# Mutating a nanobody against a NUDIX domain-containing protein

Our target is a NUDIX domain-containing protein, possibly one domain of a larger chain. The site spans several strands, neighbouring loops and a little helix, and mixes charged side chains with hydrophobic ones. Our binder is a 116-residue nanobody, numbered sequentially along its chain rather than by an antibody scheme. Every structure, and every verdict on binding, comes from computation rather than measurement.

The target sequence: MSEVLVVAKAYAYVTRPTSESSLLLFEHPHPDKGIQVPKGGIEDGEDPREAVVRELREETGIDAHREVSFLAEDTWEHPEKQKRYRRHFFRVTVEDSRDEWVHTVTGSGSDAGDDYRCFFADPTEVRVDADMDDYLDRL

The starting nanobody, our first lead: EVKLVESGGGLVQPGGSLRLSCAASGSISTLMKMGWYRQTPGKQRDLVADILRFGVTNYGDSVKGRFTISRDNTKNTVYLQMNSLKPEDTAVYYCYGDQLGLSSYWGQGTQVTVSS

Modelled complex:
Amino acid sequence: MSEVLVVAKAYAYVTRPTSESSLLLFEHPHPDKGIQVPKGGIEDGEDPREAVVRELREETGIDAHREVSFLAEDTWEHPEKQKRYRRHFFRVTVEDSRDEWVHTVTGSGSDAGDDYRCFFADPTEVRVDADMDDYLDRL
Amino acid sequence: EVKLVESGGGLVQPGGSLRLSCAASGSISTLMKMGWYRQTPGKQRDLVADILRFGVTNYGDSVKGRFTISRDNTKNTVYLQMNSLKPEDTAVYYCYGDQLGLSSYWGQGTQVTVSS
Repeated sequence: MSEVLVVAKAYAYVTRPTSESSLLLFEHPHPDKGIQVPKGGIEDGEDPREAVVRELREETGIDAHREVSFLAEDTWEHPEKQKRYRRHFFRVTVEDSRDEWVHTVTGSGSDAGDDYRCFFADPTEVRVDADMDDYLDRL
Repeated sequence: EVKLVESGGGLVQPGGSLRLSCAASGSISTLMKMGWYRQTPGKQRDLVADILRFGVTNYGDSVKGRFTISRDNTKNTVYLQMNSLKPEDTAVYYCYGDQLGLSSYWGQGTQVTVSS
């Protein structure tokens, strides 16, 4: 019997109070990856809300936020791999003045040490990778 | 439709400098990313440098410290200052513009030759 791996993930829709139509995105350095929102795996015993804050810090360097609110949860099937993601989407409001920056990813995952080019932009002006923009209408 | 027009290529001696320019024209106000790739015969195009709308840059390893990319958003123009040129920098240099996954644009290329 074939088992489908289920991975719990947290996704951050990061906005600023002064420009709520702009979303924090990053360009992954690997050519097979596109523009993404901050996201990552939820560790065993970790609250999804805690996971999204941790991943935001690790992937973008933002370690302060005003508010985290839940937006959506679903199951997403990876188009190429035999796995499914249980996705948890959160709105995260921050007061960060940078419009663009480079962040070296921290933590112990496979992306640690990669340089993410982070920026705020209207998500309709870019193509967000892997259906990560599915719940923008709940902002 | 966006059109990219390169200028500034040519022949230069080793150790010399060149400055490439690329102007974007068309019905868009600002490309999210602009930059330069280069290609030698028989090889894939390699990233030289690119720059995001507000100035965050990325450089290929072989040009770090020697090349500087910059942009002027009021002119929709990207520049590549190439210093300390070496024979291995000889290539066709292509201007590149990208609206981050939606559309991408290429110039026709300008030859840079570094030779005694």

Trial 1. Swap in Leu52→Val and the binder is predicted to end up much weaker. In the current lead, this CDR2 leucine rests against the target's Glu100 and Arg117. With valine, no reliable bound structure emerges, so we have no new contacts to inspect. Valine is still hydrophobic, but it is shorter and branches closer to the backbone, which suggests that reach and shape matter here.

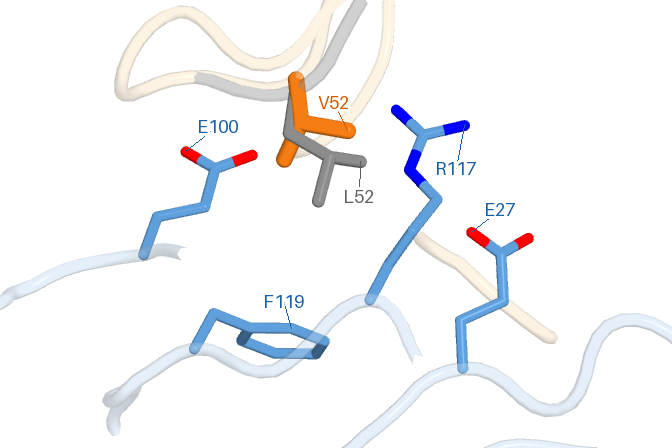
Leu52→Val near the target's Glu27, Glu100, Arg117 and Phe119, with the old side chain gray, the new one orange and target residues blue. Dashes in these pictures mark polar contacts in a single prediction; a bond that most other predictions lack is treated as absent in the text.

Trial 2. Provided Phe54→Ser + Leu100→Phe + Leu102→Gln are present, the binder's predicted hold loosens sharply. In the current lead, Phe54 lies against the target's Asp99 and Glu100. Over in CDR3, Leu100 nestles among the target's Ile35, Phe119 and Val126, while Leu102 covers target residues 125 to 127. The variant cannot be placed with confidence. Crowding at 100 or lost hydrophobic contact at 54 or 102 could each be responsible.

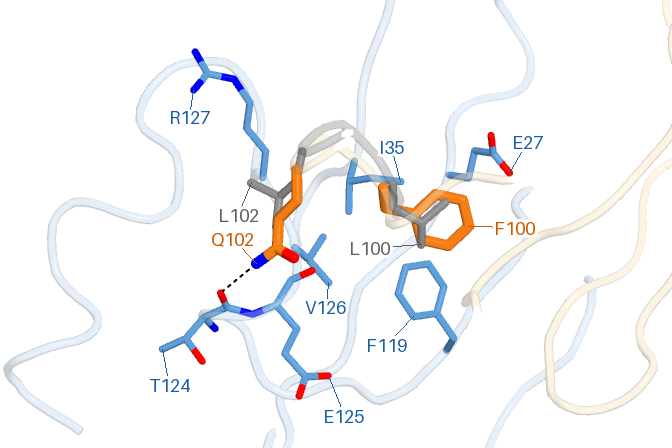
Leu100→Phe and Leu102→Gln beside the target's Ile35, Phe119, Glu125, Val126 and Arg127.

Trial 3. With the current lead as the baseline, Leu52→Asn + Phe54→Arg + Leu102→Trp greatly lowers predicted affinity. Two hydrophobic CDR2 residues facing the target's Glu100 turn polar or charged, and a much bulkier ring system replaces a CDR3 leucine. The bound arrangement is uncertain, and we cannot separate the three effects.

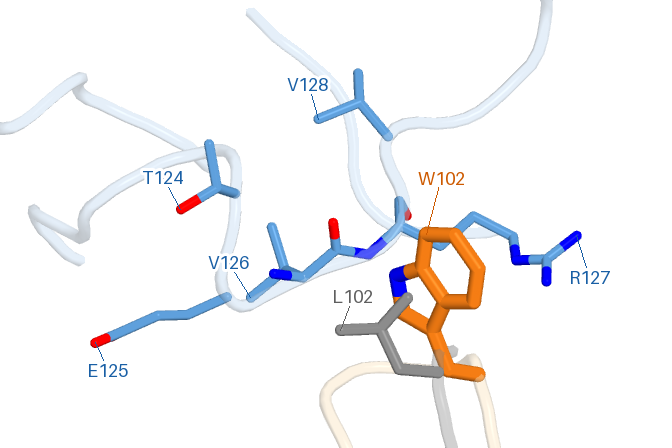
Leu102→Trp, overlaid on the earlier design's pose, near the target's Glu125, Val126 and Arg127.

Trial 4. If the binder undergoes Asn58→Arg, its complex is expected to form more readily. The CDR2 asparagine only grazes the target's Arg117, whereas the longer arginine lies against it. That brings like charges together, but arginines can stack their flat guanidinium groups, and the acidic target residue Glu27 is nearby. The added contact apparently outweighs any repulsion. We carry Arg58 forward in the current lead.

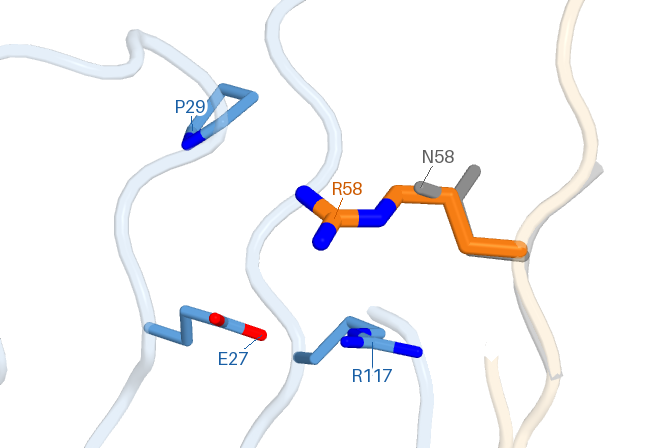
Asn58→Arg with the target's Glu27, Pro29 and Arg117.

Trial 5. When introduced into this binder, Arg58→Asp impairs predicted binding. On charge alone, an acid should suit the target's Arg117. Yet the short aspartate hardly reaches it and makes no salt bridge, so we probably give up useful contact for little in return. Arg58 stays.

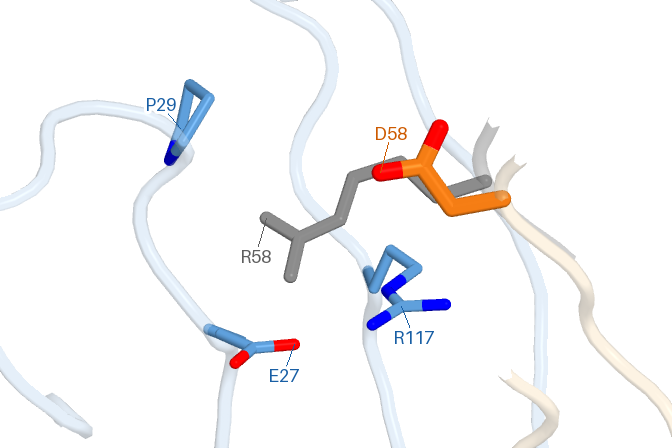
Arg58→Asp with the target's Glu27, Pro29 and Arg117.

Trial 6. For Arg58→Asn + Gln99→Asn + Ser103→Ala, the predicted outcome is a loss of affinity. Position 58 goes back to a glancing contact with the target's Arg117. In CDR3, Asn99 merely brushes target residues 125 to 127, where glutamine brushed Glu125, and position 103 has no lasting contact either way. Undoing trial 4 is the likeliest cause, though the other mutations may contribute.

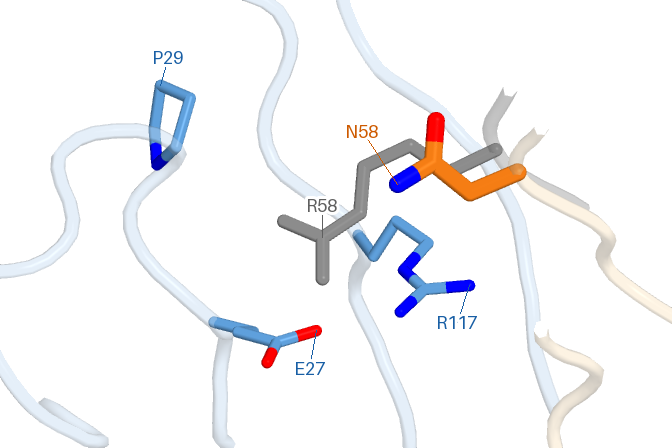
Arg58→Asn with the target's Glu27, Pro29 and Arg117.

Trial 7. Swap in Lys33→Arg + Leu52→Pro + Phe54→Tyr and we get a far weaker binder, by prediction. In the current lead, Lys33 of CDR1 forms a salt bridge with the target's Glu27. Arginine keeps that charge and tyrosine keeps the ring at 54, but proline constrains the backbone and removes the leucine lying against the target's Arg117. Proline is a natural suspect, although without a dependable complex or separate mutations we cannot settle it.

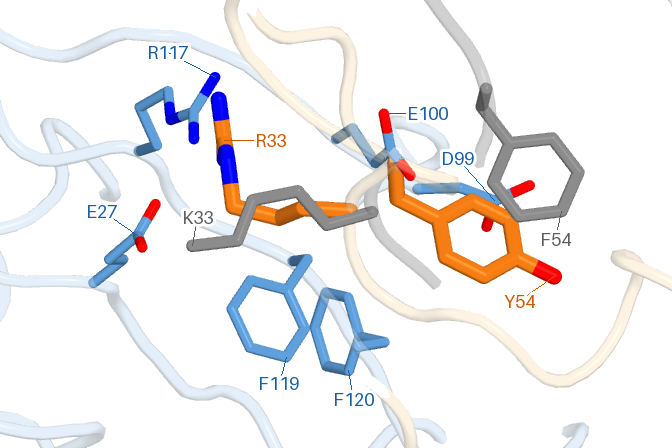
Phe54→Tyr and Lys33→Arg, overlaid on the earlier design's pose, near the target's Glu27, Asp99, Glu100 and Arg117.

Trial 8. Provided Lys33→Tyr is present, the modelled grip on the target slackens greatly. No convincing bound structure appears. A neutral, bulky ring cannot supply the lysine's salt bridge to the target's Glu27. We can infer that the charge pair, the slender shape or both matter, even though the lysine sits close to the target's positive Arg117.

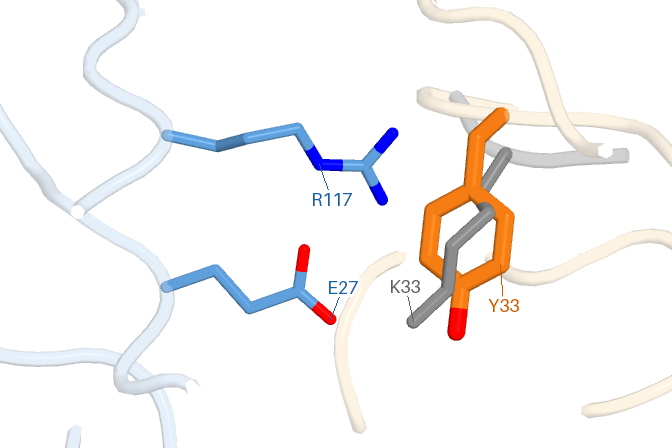
Lys33→Tyr with the target's Glu27 and Arg117.

Trial 9. Against the current lead, Val56→Arg lowers predicted affinity by a wide margin. This CDR2 valine tucks against the target's Glu100, Trp101 and Arg117, with a backbone hydrogen bond to Glu100. The variant's placement is unresolved. A long, charged side chain may fit poorly here, so an arginine's value beside the target's Arg117 seems to depend on its position.

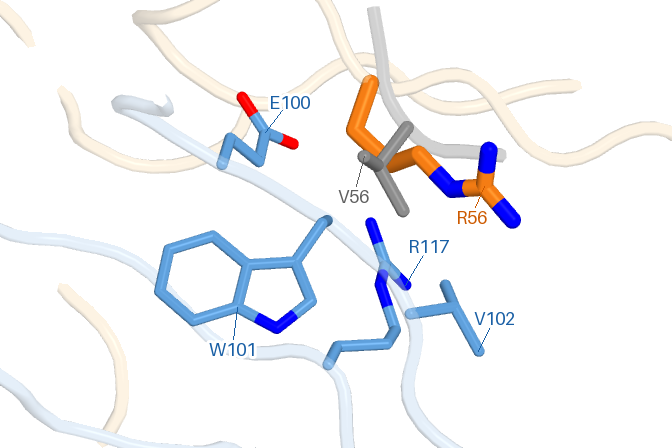
Val56→Arg with the target's Glu100, Trp101, Val102 and Arg117.

Trial 10. If the binder undergoes Leu52→Trp + Phe54→Lys + Gly101→Asp, the complex is expected to form far less readily. Tryptophan adds considerable bulk at 52, and lysine replaces the ring facing the target's Asp99 and Glu100. Aspartate puts a side chain on a CDR3 glycine whose backbone hydrogen-bonds to the target's Arg127. We get no trustworthy structure, and cannot single out a cause.

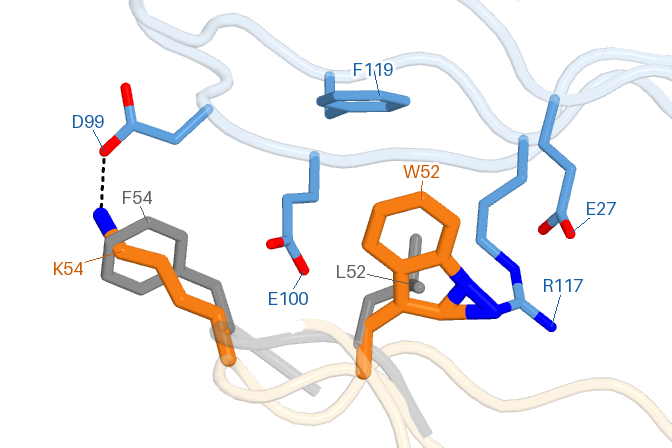
Leu52→Trp and Phe54→Lys near the target's Asp99, Glu100, Arg117 and Phe119.

Trial 11. Introduced into this binder, Gly55→Ser improves predicted binding. Both residues make the same backbone hydrogen bond to the target's Glu100, so the contacts do not explain the gain. Serine may steady this part of CDR2, and it offers a hydroxyl near an acid. Ser55 joins Arg58 in the current lead.

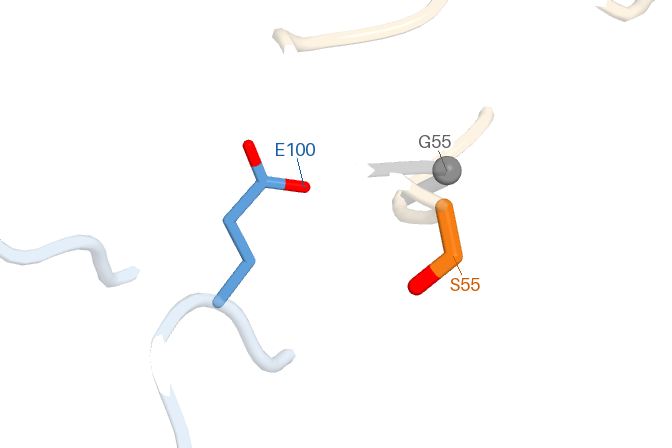
Gly55→Ser beside the target's Glu100.

Trial 12. For Val56→Leu, the prediction is a drop in affinity. Leucine keeps the valine's contacts and extends to the target's Val102, while the binder's Arg53 picks up a salt bridge with the target's Glu125. These additions do not account for a loss. Perhaps the larger side chain strains the loop as it is currently arranged. The current lead keeps valine.

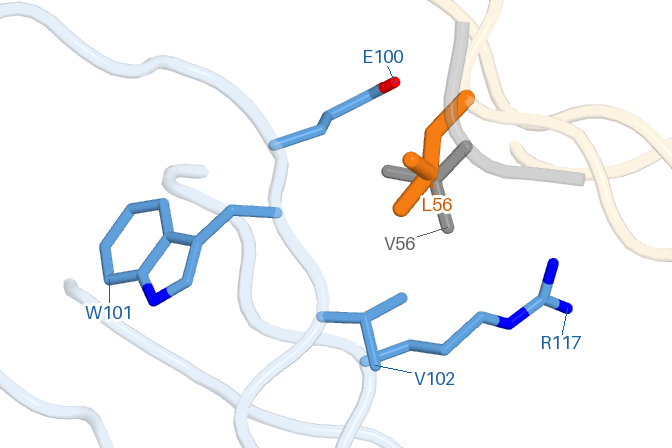
Val56→Leu with the target's Glu100, Trp101, Val102 and Arg117.

Trial 13. Swap in Asp50→Gln and the binder comes out far weaker in the prediction. This CDR2 aspartate forms a salt bridge with the target's Arg117, whereas neutral glutamine only skims the target's Glu27. Elsewhere, the binder's Thr30 meets the target's Glu125, and Lys33 no longer lies near Arg117. Neither shift appears to make up for the missing charge pair.

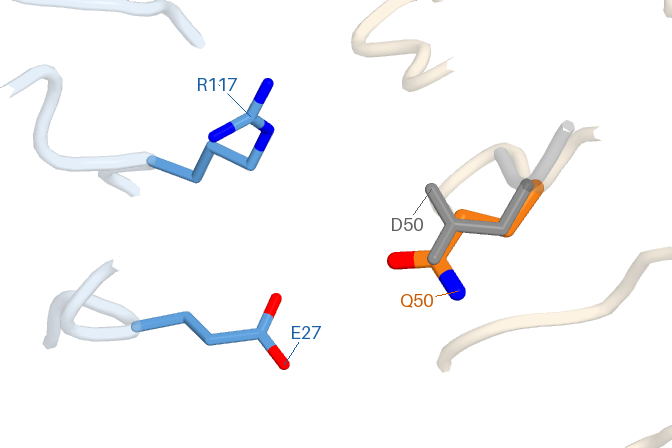
Asp50→Gln with the target's Glu27 and Arg117.

Trial 14. With Leu52→Arg + Arg53→Asn + Leu102→Glu present, the predicted hold loosens severely. Both leucine positions become charged, with 52 now positive next to the target's Arg117. We also replace Arg53, which in the current lead hydrogen-bonds to the target's Glu100 and the backbone of its Phe120. No credible complex emerges, and any of the three could be responsible.

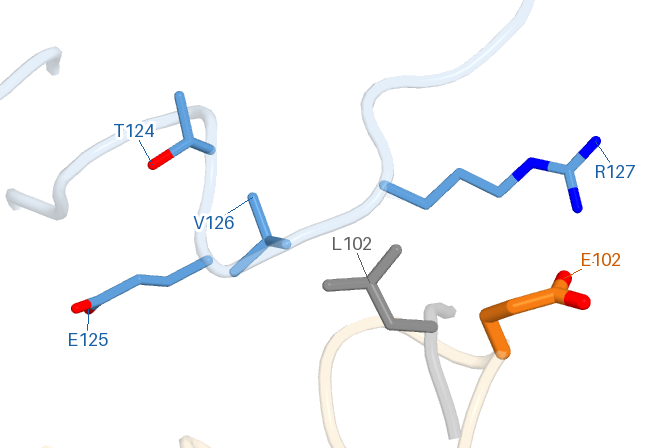
Leu102→Glu, overlaid on the earlier design's pose, near the target's Glu125, Val126 and Arg127.

Trial 15. Taking the current lead as the baseline, Val56→Thr lowers predicted affinity. Threonine has nearly valine's shape, with a hydroxyl in place of a methyl. It adds a hydrogen bond to the target's Glu100 but loses contact with its Trp101. An exposed hydrogen bond competes with water, and may be worth less than that nonpolar contact.

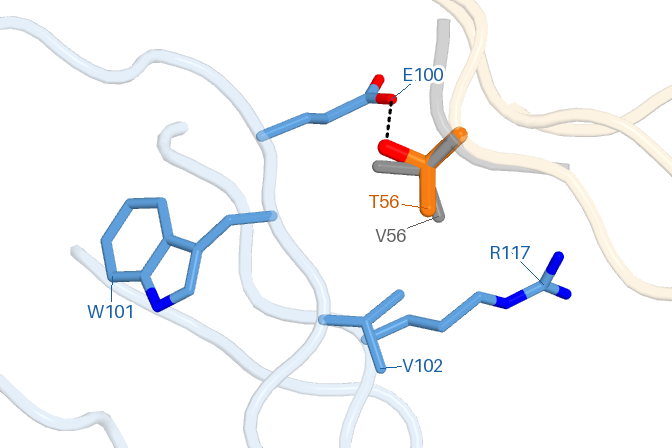
Val56→Thr with the target's Glu100, Trp101, Val102 and Arg117.

Trial 16. If the binder undergoes Asp50→Ser, we expect the complex to form much less readily. Serine still hydrogen-bonds to the target's Arg117, but the salt bridge is gone. Together with the glutamine result, this suggests that position 50 needs the negative charge itself, perhaps also to offset the binder's Lys33 and Arg58 around that arginine.

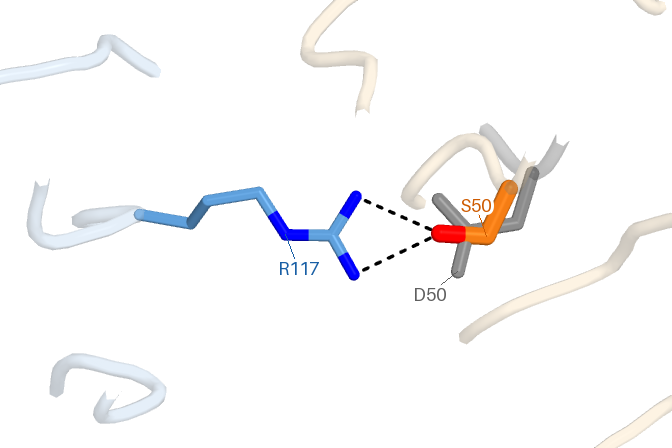
Asp50→Ser beside the target's Arg117.

Trial 17. When introduced together, Ile28→Leu + Phe54→Arg + Val56→Leu improve predicted binding, and we keep all three. Position 28 in CDR1 makes no persistent contact before or after. Arg54 gives up the ring's contact with the target's Asp99 and Glu100 but retains the backbone hydrogen bond to Glu100, and its charge may suit that acidic patch. Leu56 now reaches the target's Phe119, and its backbone hydrogen bond moves from Glu100 to Arg117. The neighbours adjust too: Leu52 leaves the target's Glu100 for Glu27 and Phe119, and Arg53 trades its backbone hydrogen bond with Glu100 for a salt bridge. Since Val56→Leu alone lowered predicted affinity, the credit belongs to the combination, possibly through a reseating of CDR2.

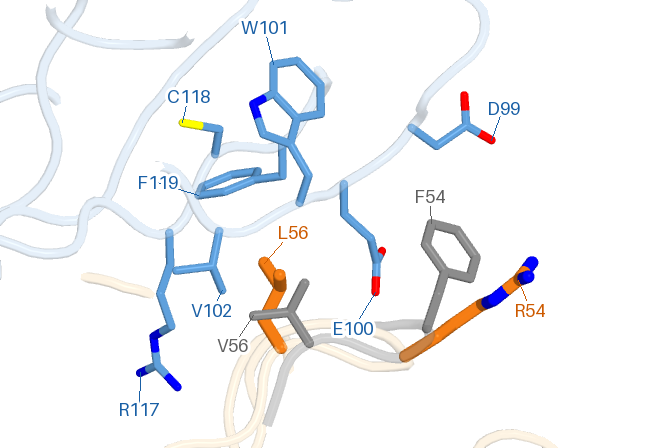
Val56→Leu and Phe54→Arg with the target's Asp99, Glu100, Trp101, Arg117 and Phe119.

That gives us the best design overall, carrying Ile28→Leu + Phe54→Arg + Gly55→Ser + Val56→Leu + Asn58→Arg. It is predicted to bind far better than the starting nanobody, and its interface is modelled with confidence.

The final sequence: EVKLVESGGGLVQPGGSLRLSCAASGSLSTLMKMGWYRQTPGKQRDLVADILRRSLTRYGDSVKGRFTISRDNTKNTVYLQMNSLKPEDTAVYYCYGDQLGLSSYWGQGTQVTVSS

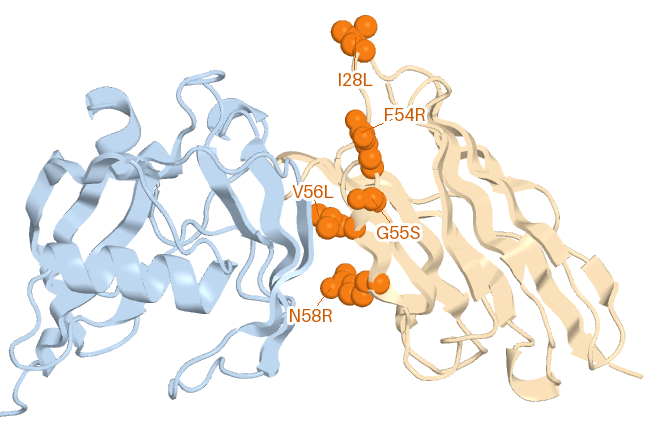
The whole final complex, with the target pale blue, the binder pale orange and side chains that differ from the start as orange spheres.

So what does this target want from a binder? The predictions favor matched charges around its Arg117 and Glu27. The binder's Asp50 pairs with the first and Lys33 with the second, while the long Arg58 lies against Arg117 and, in the final model, also bridges to Glu27. Along the target's Glu100, they favor backbone hydrogen bonds from CDR2, the hydroxyl of Ser55 and the positive charge of Arg53.

They also favor well-fitted hydrophobic side chains around the target's Phe119, supplied by the binder's Met32, Leu52, Leu56 and Leu100. Position 56 suits valine in the earlier loop, and leucine in the company of Arg54 and Leu28. In CDR3, Leu100 also pairs its backbone with that of the target's Arg127, and Leu102 lies alongside. Those two leucines change only in combinations, so their individual importance is less certain.

Finally, the predictions advise against neutralizing position 50, putting tyrosine at 33, shortening 58, or placing arginine or threonine at 56. Leu52 is best left alone, since every variant that replaces it fares far worse, even the one with valine alone.